# Shaping a nanobody against an ArsC family protein

The target is an ArsC family protein from Bacteriovoracales, and the binder is a 113-residue nanobody. Every structure and outcome here is predicted, and none comes from a binding experiment.

Target sequence: MYTMYGIKNCDTVKKAMKELESKNIAFDFFDFKKEVPSKEKILEWKKAMGEWPVNTKGRTYKIIKDDFEAATDAGKITLITENLSAVKRPILEKKGKVVCFGFDKTVYGEL

Starting nanobody: DVQLVESGGGLVQPGGSLRLSCAASESISGIANLAWYRQGPGEQRELVAVIYNDGRIIYADSVKGRFTISRDNAKNMVYLLMSNLRPEDTAVYYCNRQGGDPWGQGTQVTVSS

Numbering runs sequentially along each chain, not by an antibody scheme. The site on the target includes a helix end and loop at Lys47 to Glu51, a largely hydrophobic strand at Lys97 to Phe101, a loop carrying Lys88, and a helix bearing Thr106, Val107 and Glu110. Each round makes one change to the best design so far and is judged against it.

## CDR3 and the edge of CDR2

Round 1 tries Gly100Lys, at a CDR3 glycine that only grazes target Met49, Glu51 and Lys88. Does it improve or worsen binding?

Result: It greatly worsens predicted binding. No reliable bound arrangement emerges, so contacts cannot explain the loss. The loop may need glycine's small size or flexibility.

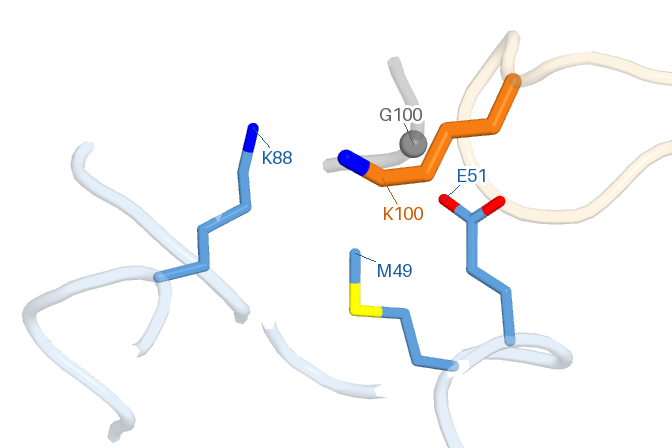
Gly100Lys beside target Met49, Glu51 and Lys88, with the old residue gray, the new one orange and the target's residues blue. Each close-up shows one of several predicted models, with close polar atoms joined by dashes; some don't hold up in repeat predictions, and the text doesn't count them.

Round 2 tries Ile58Lys in CDR2, where the isoleucine rests against target Val107 and Glu110. How does the variant compare?

Result: It is predicted to bind far worse, and its placement is uncertain. Despite the nearby target glutamate, a positive charge seems a poor substitute for a branched hydrophobic side chain.

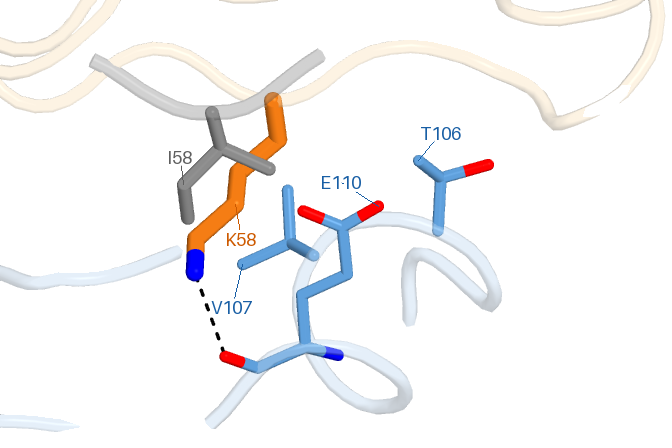
Ile58Lys with target Thr106, Val107 and Glu110.

In round 3, Asp101Ser replaces a CDR3 aspartate that forms a salt bridge with target Lys88. True or false: this costs some binding.

Result: False; predicted binding holds, though the change is not kept. The bridge goes, a backbone hydrogen bond to target Glu51 appears, and binder Asp1 also meets that glutamate, perhaps compensating.

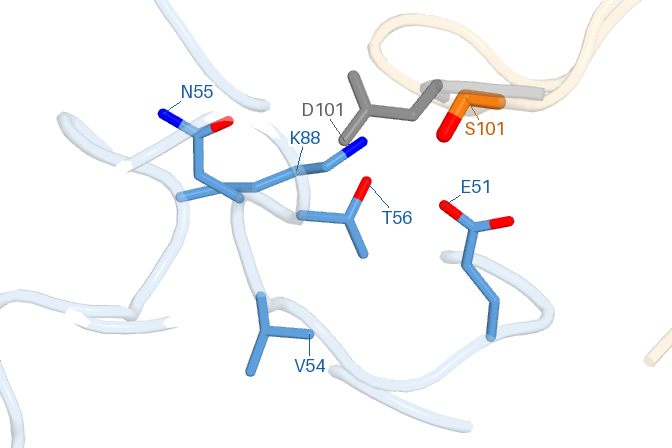
Asp101Ser near target Glu51, Thr56 and Lys88.

Round 4 tries Gly100His, at the glycine lightly touching target Met49, Glu51 and Lys88. Does it help or hurt?

Result: It hurts predicted binding badly, leaving no dependable model of the complex. Like lysine, histidine may crowd or reshape the loop.

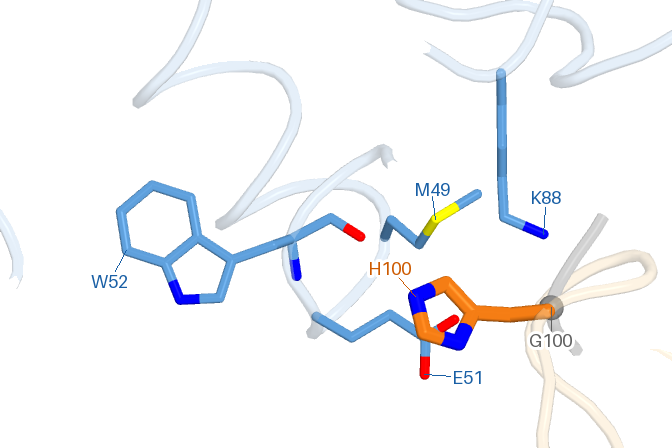
Gly100His laid onto the earlier design's pose, with target Met49, Glu51, Trp52 and Lys88.

## CDR1, between helix and strand

Round 5 makes Gly30Ala, where the glycine just brushes target Lys47 and Ala48. Is binding improved or worsened?

Result: Predicted binding improves, and the change is kept. The alanine has no lasting target contact, but binder Asn33 takes over from Ala32 in touching and hydrogen bonding to target Ala48. Binder Leu47 gains a backbone hydrogen bond to target Thr106, while binder Ile58 leaves target Val107. The benefit looks indirect, perhaps through loop shape.

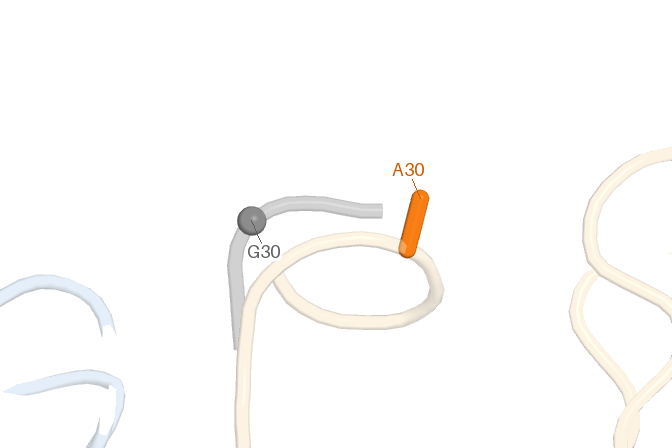
Gly30Ala, with the old binder laid onto the new pose.

Round 6 tries Asn33Leu. The asparagine lies against target Ala48, their backbones hydrogen bonded. How does the new binder compare?

Result: It is predicted to bind better and becomes the best design so far. Leucine settles against target Val98 and Val99 instead. Covering these hydrophobic side chains probably outweighs the losses elsewhere, which include hydrogen bonds to target Thr106 and Val98.

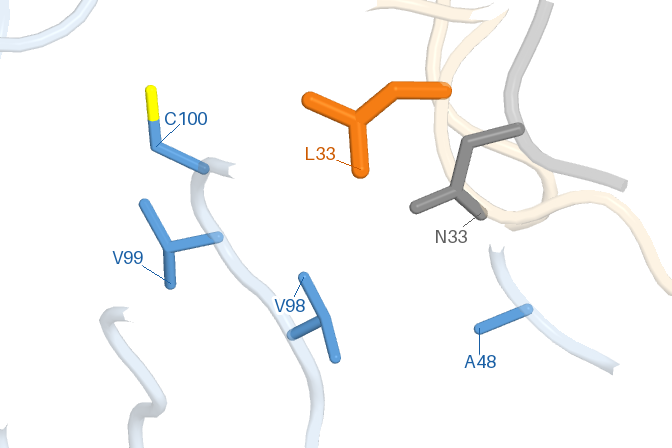
Asn33Leu with target Ala48, Val98, Val99 and Cys100.

Round 7, Leu33Phe, replaces that leucine on target Val98 and Val99. True or false: binding suffers.

Result: True; the predicted loss is large, and the binder cannot be placed with confidence. Both residues are hydrophobic, so the rigid ring may simply fit badly. Leucine stays.

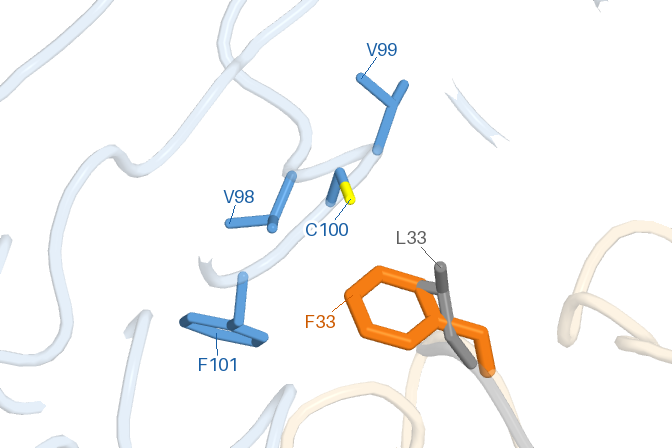
Leu33Phe beside the target strand from Val98 to Phe101.

Round 8 tries Ala32Gln. By now the alanine again touches target Ala48 and shares a backbone hydrogen bond with it. Does glutamine help or hurt?

Result: It helps predicted binding and is carried forward. Glutamine keeps both interactions and also reaches target Val98, touching it and hydrogen bonding to its backbone. The longer side chain appears to link helix and strand.

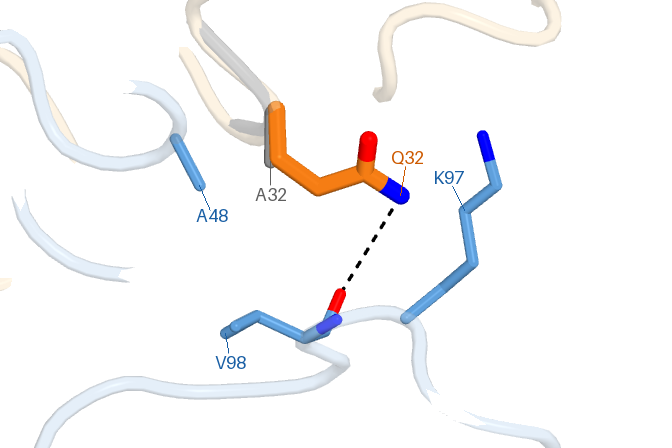
Ala32Gln with target Ala48, Lys97 and Val98.

## CDR3 and CDR2 near the target's lysines

Round 9 makes Gly99Asn, at a glycine whose backbone hydrogen bonds to target Lys88. Does binding improve or worsen?

Result: Neither; the prediction looks neutral, and glycine stays. Asparagine retains that bond, touches target Phe101 and hydrogen bonds to its backbone. Lost contacts at binder Asp1, Val2 and Arg56 may cancel the gain.

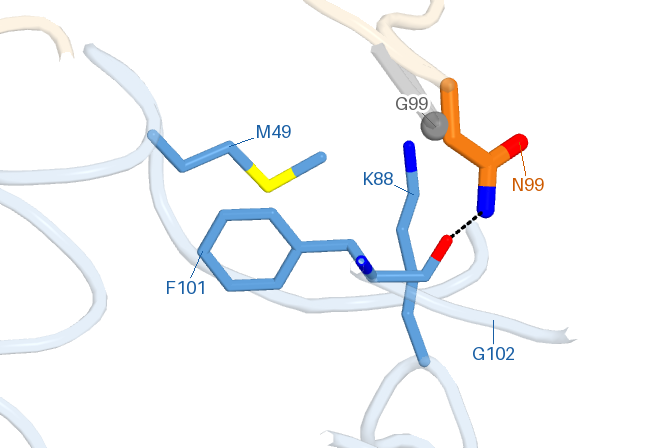
Gly99Asn with target Met49, Lys88 and Phe101.

Round 10 tries Asp101Gly. The aspartate now has a backbone hydrogen bond to target Glu51 alongside its salt bridge to target Lys88. How does glycine compare?

Result: Predicted binding is comparable, and the change is set aside. The backbone bond survives without the bridge, suggesting that the charge pair adds little.

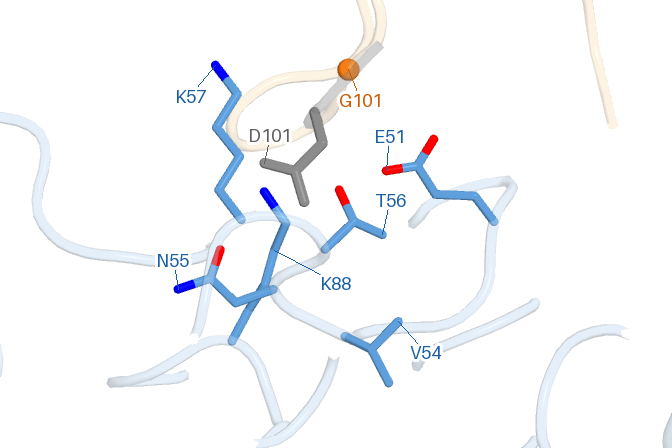
Asp101Gly near target Glu51, Lys57 and Lys88.

Round 11, Asn53Asp, alters a CDR2 residue with no persistent target contact. True or false: some binding is lost.

Result: True, the prediction worsens, so asparagine stays. The aspartate forms a salt bridge with target Lys97, but binder Arg56, Arg97 and Gln98 each lose an interaction. The new pair apparently fails to repay those losses.

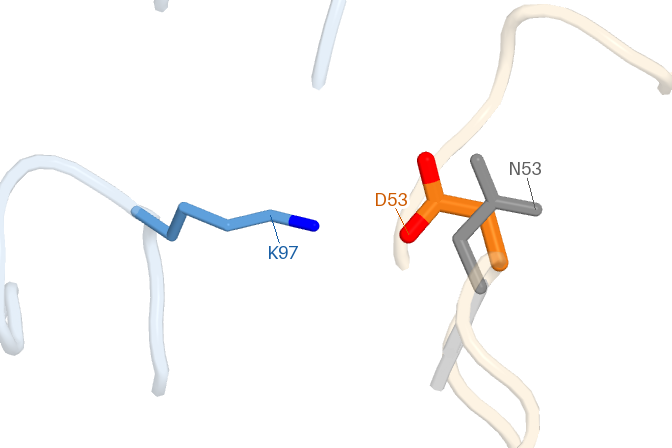
Asn53Asp beside target Lys97.

Round 12 repeats Asp101Ser on the updated design, where the aspartate engages target Glu51 and Lys88. Does it help or hurt?

Result: Neither, in the prediction, and aspartate remains. Serine keeps the backbone bond to target Glu51, so the salt bridge again looks dispensable.

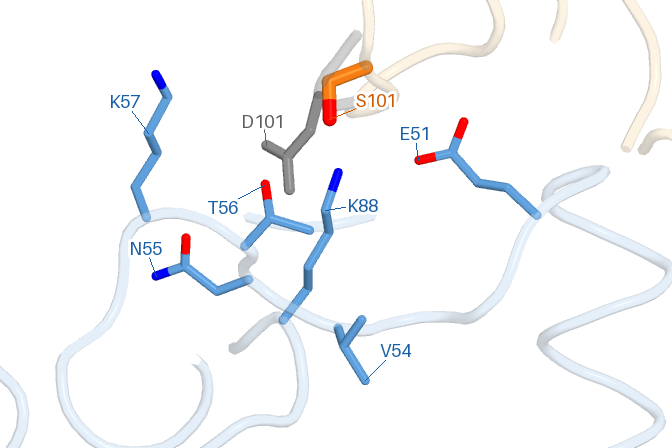
Asp101Ser with target Glu51, Thr56, Lys57 and Lys88.

## CDR2 along the target's C-terminal helix

Round 13 tries Ile58Arg, where isoleucine now sits against target Thr106, Val107 and Glu110. Will binding improve or worsen?

Result: Predicted binding worsens sharply, and the change is dropped. Of those partners, arginine keeps only Glu110, and binder Val2, Gln32 and Arg56 each lose a hydrogen bond. Together with the lysine result, this suggests that the helix suits compact, nonpolar packing.

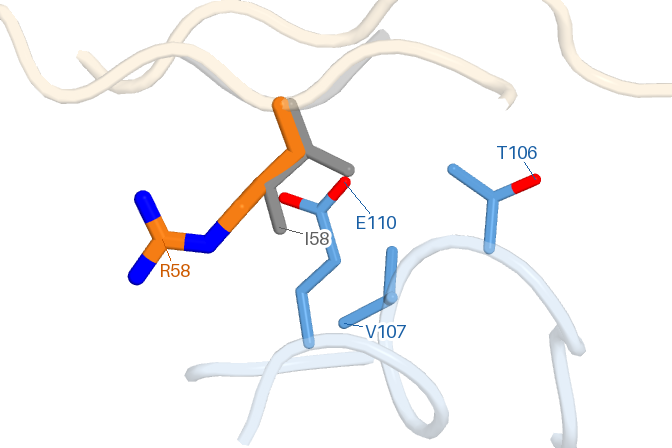
Ile58Arg with target Thr106, Val107 and Glu110.

Round 14 makes Tyr59Arg next door, at a tyrosine that skims target Thr106. How does it compare with the best design so far?

Result: It is expected to bind about as well and is not adopted. Arginine's contact is equally faint, which probably explains the tolerance.

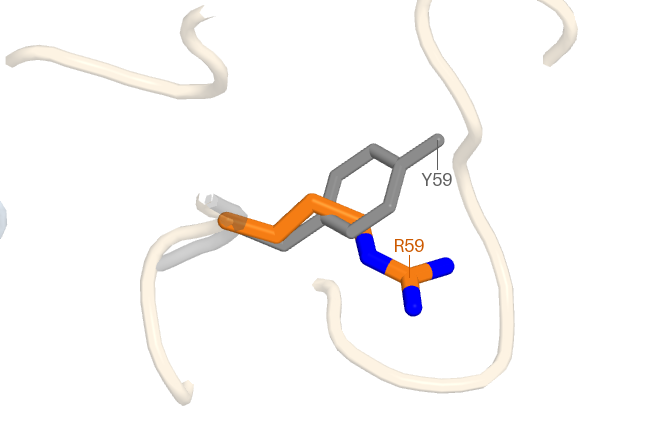
A close-up of Tyr59Arg on the binder.

## CDR1 and CDR3 around the target's Met49

Round 15, Ala30Gly, restores the original glycine in place of an alanine that now leans on target Lys47. True or false: the reversal costs binding.

Result: False; predicted binding is retained, though alanine stays. Glycine only brushes target Lys47 and Ala48, and some contacts with target Gly50 and Glu51 vanish, so the contacts do not explain the tie. The later CDR1 changes may have made alanine redundant.

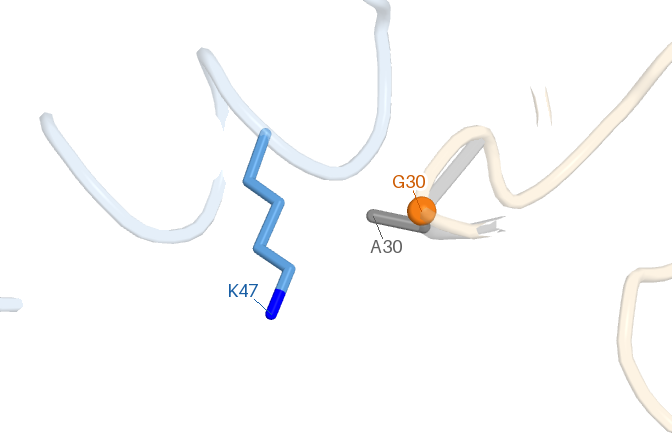
Ala30Gly beside target Lys47.

Round 16 tries Ile31Asp, replacing an isoleucine nestled against target Met49 and Gly50. Does it help or hurt?

Result: It hurts predicted binding greatly and is discarded. Aspartate touches target Lys47 instead, and neighboring CDR1 contacts rearrange. A charged group that prefers water is probably ill suited to the surface isoleucine covers.

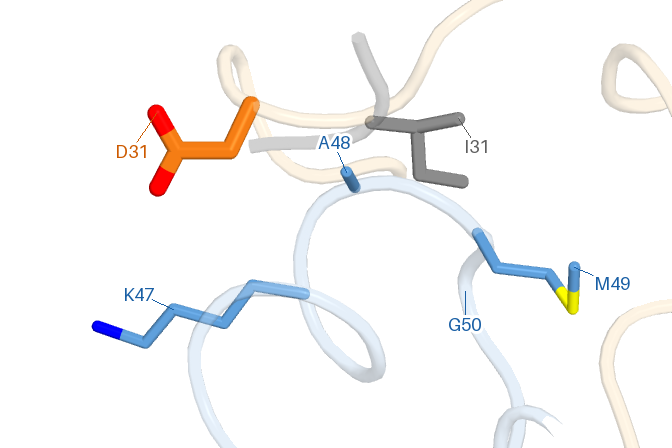
Ile31Asp with target Lys47, Ala48, Met49 and Gly50.

Round 17 makes Gly100Tyr, at the glycine in glancing contact with target Met49, Glu51 and Lys88. Does it improve or worsen binding?

Result: Predicted binding is far worse, so glycine stays. Tyrosine presses against target Met49 and Lys88, and binder Asp101 gains a salt bridge to target Lys57, but binder Asp1, Val2 and Arg56 lose contacts. Accommodating the ring may disturb the wider fit.

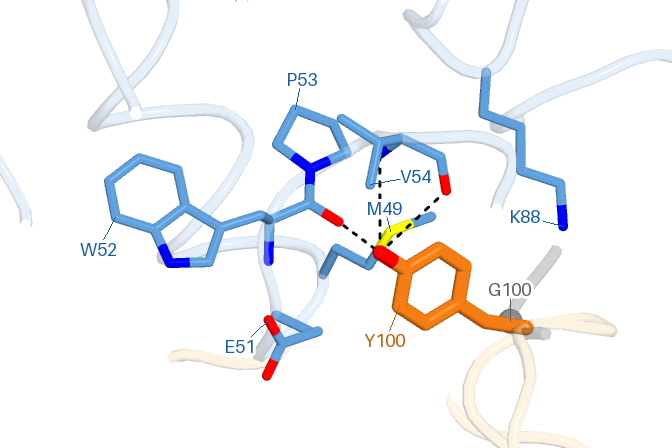
Gly100Tyr with target Met49, Glu51, Trp52 and Lys88.

## The whole interface

The best design combines Gly30Ala, Ala32Gln and Asn33Leu. It is predicted to bind far better than the starting nanobody, with a confidently modelled interface.

Final nanobody: DVQLVESGGGLVQPGGSLRLSCAASESISAIQLLAWYRQGPGEQRELVAVIYNDGRIIYADSVKGRFTISRDNAKNMVYLLMSNLRPEDTAVYYCNRQGGDPWGQGTQVTVSS

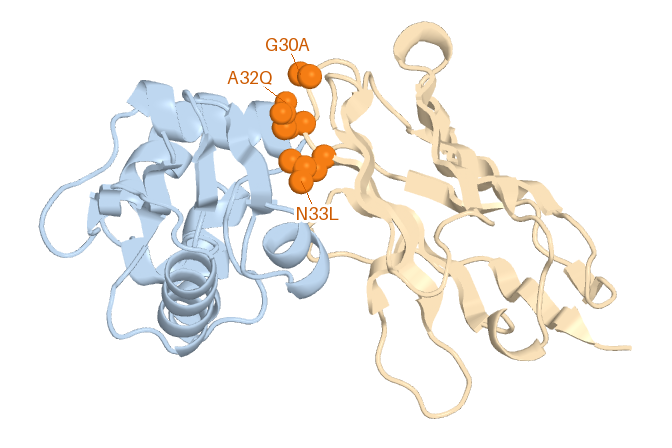
The final complex, with the target pale blue, the binder pale orange and the changed side chains as orange spheres.

The predictions favor a CDR1 that spans helix and strand: hydrophobic Ile31 against target Met49 and Gly50, long, polar Gln32 between target Ala48 and Val98, and aliphatic Leu33 on target Val98 and Val99. They also favor nonpolar Ile58 against the target's C-terminal helix and glycine at binder position 100. Binder Tyr52, Arg97 and Gln98 hydrogen bond to the target's backbone, and binder Lys64 and Arg97 pair with target Glu110 and Glu51, though no round tests these residues.

Binder positions 59, 99 and 101 tolerate the changes tried, as does position 30 in the final CDR1. The predictions argue against bulk at binder position 100, phenylalanine at 33, a long positive side chain at 58, and aspartate at 31 or 53, even where the target offers an opposite charge nearby.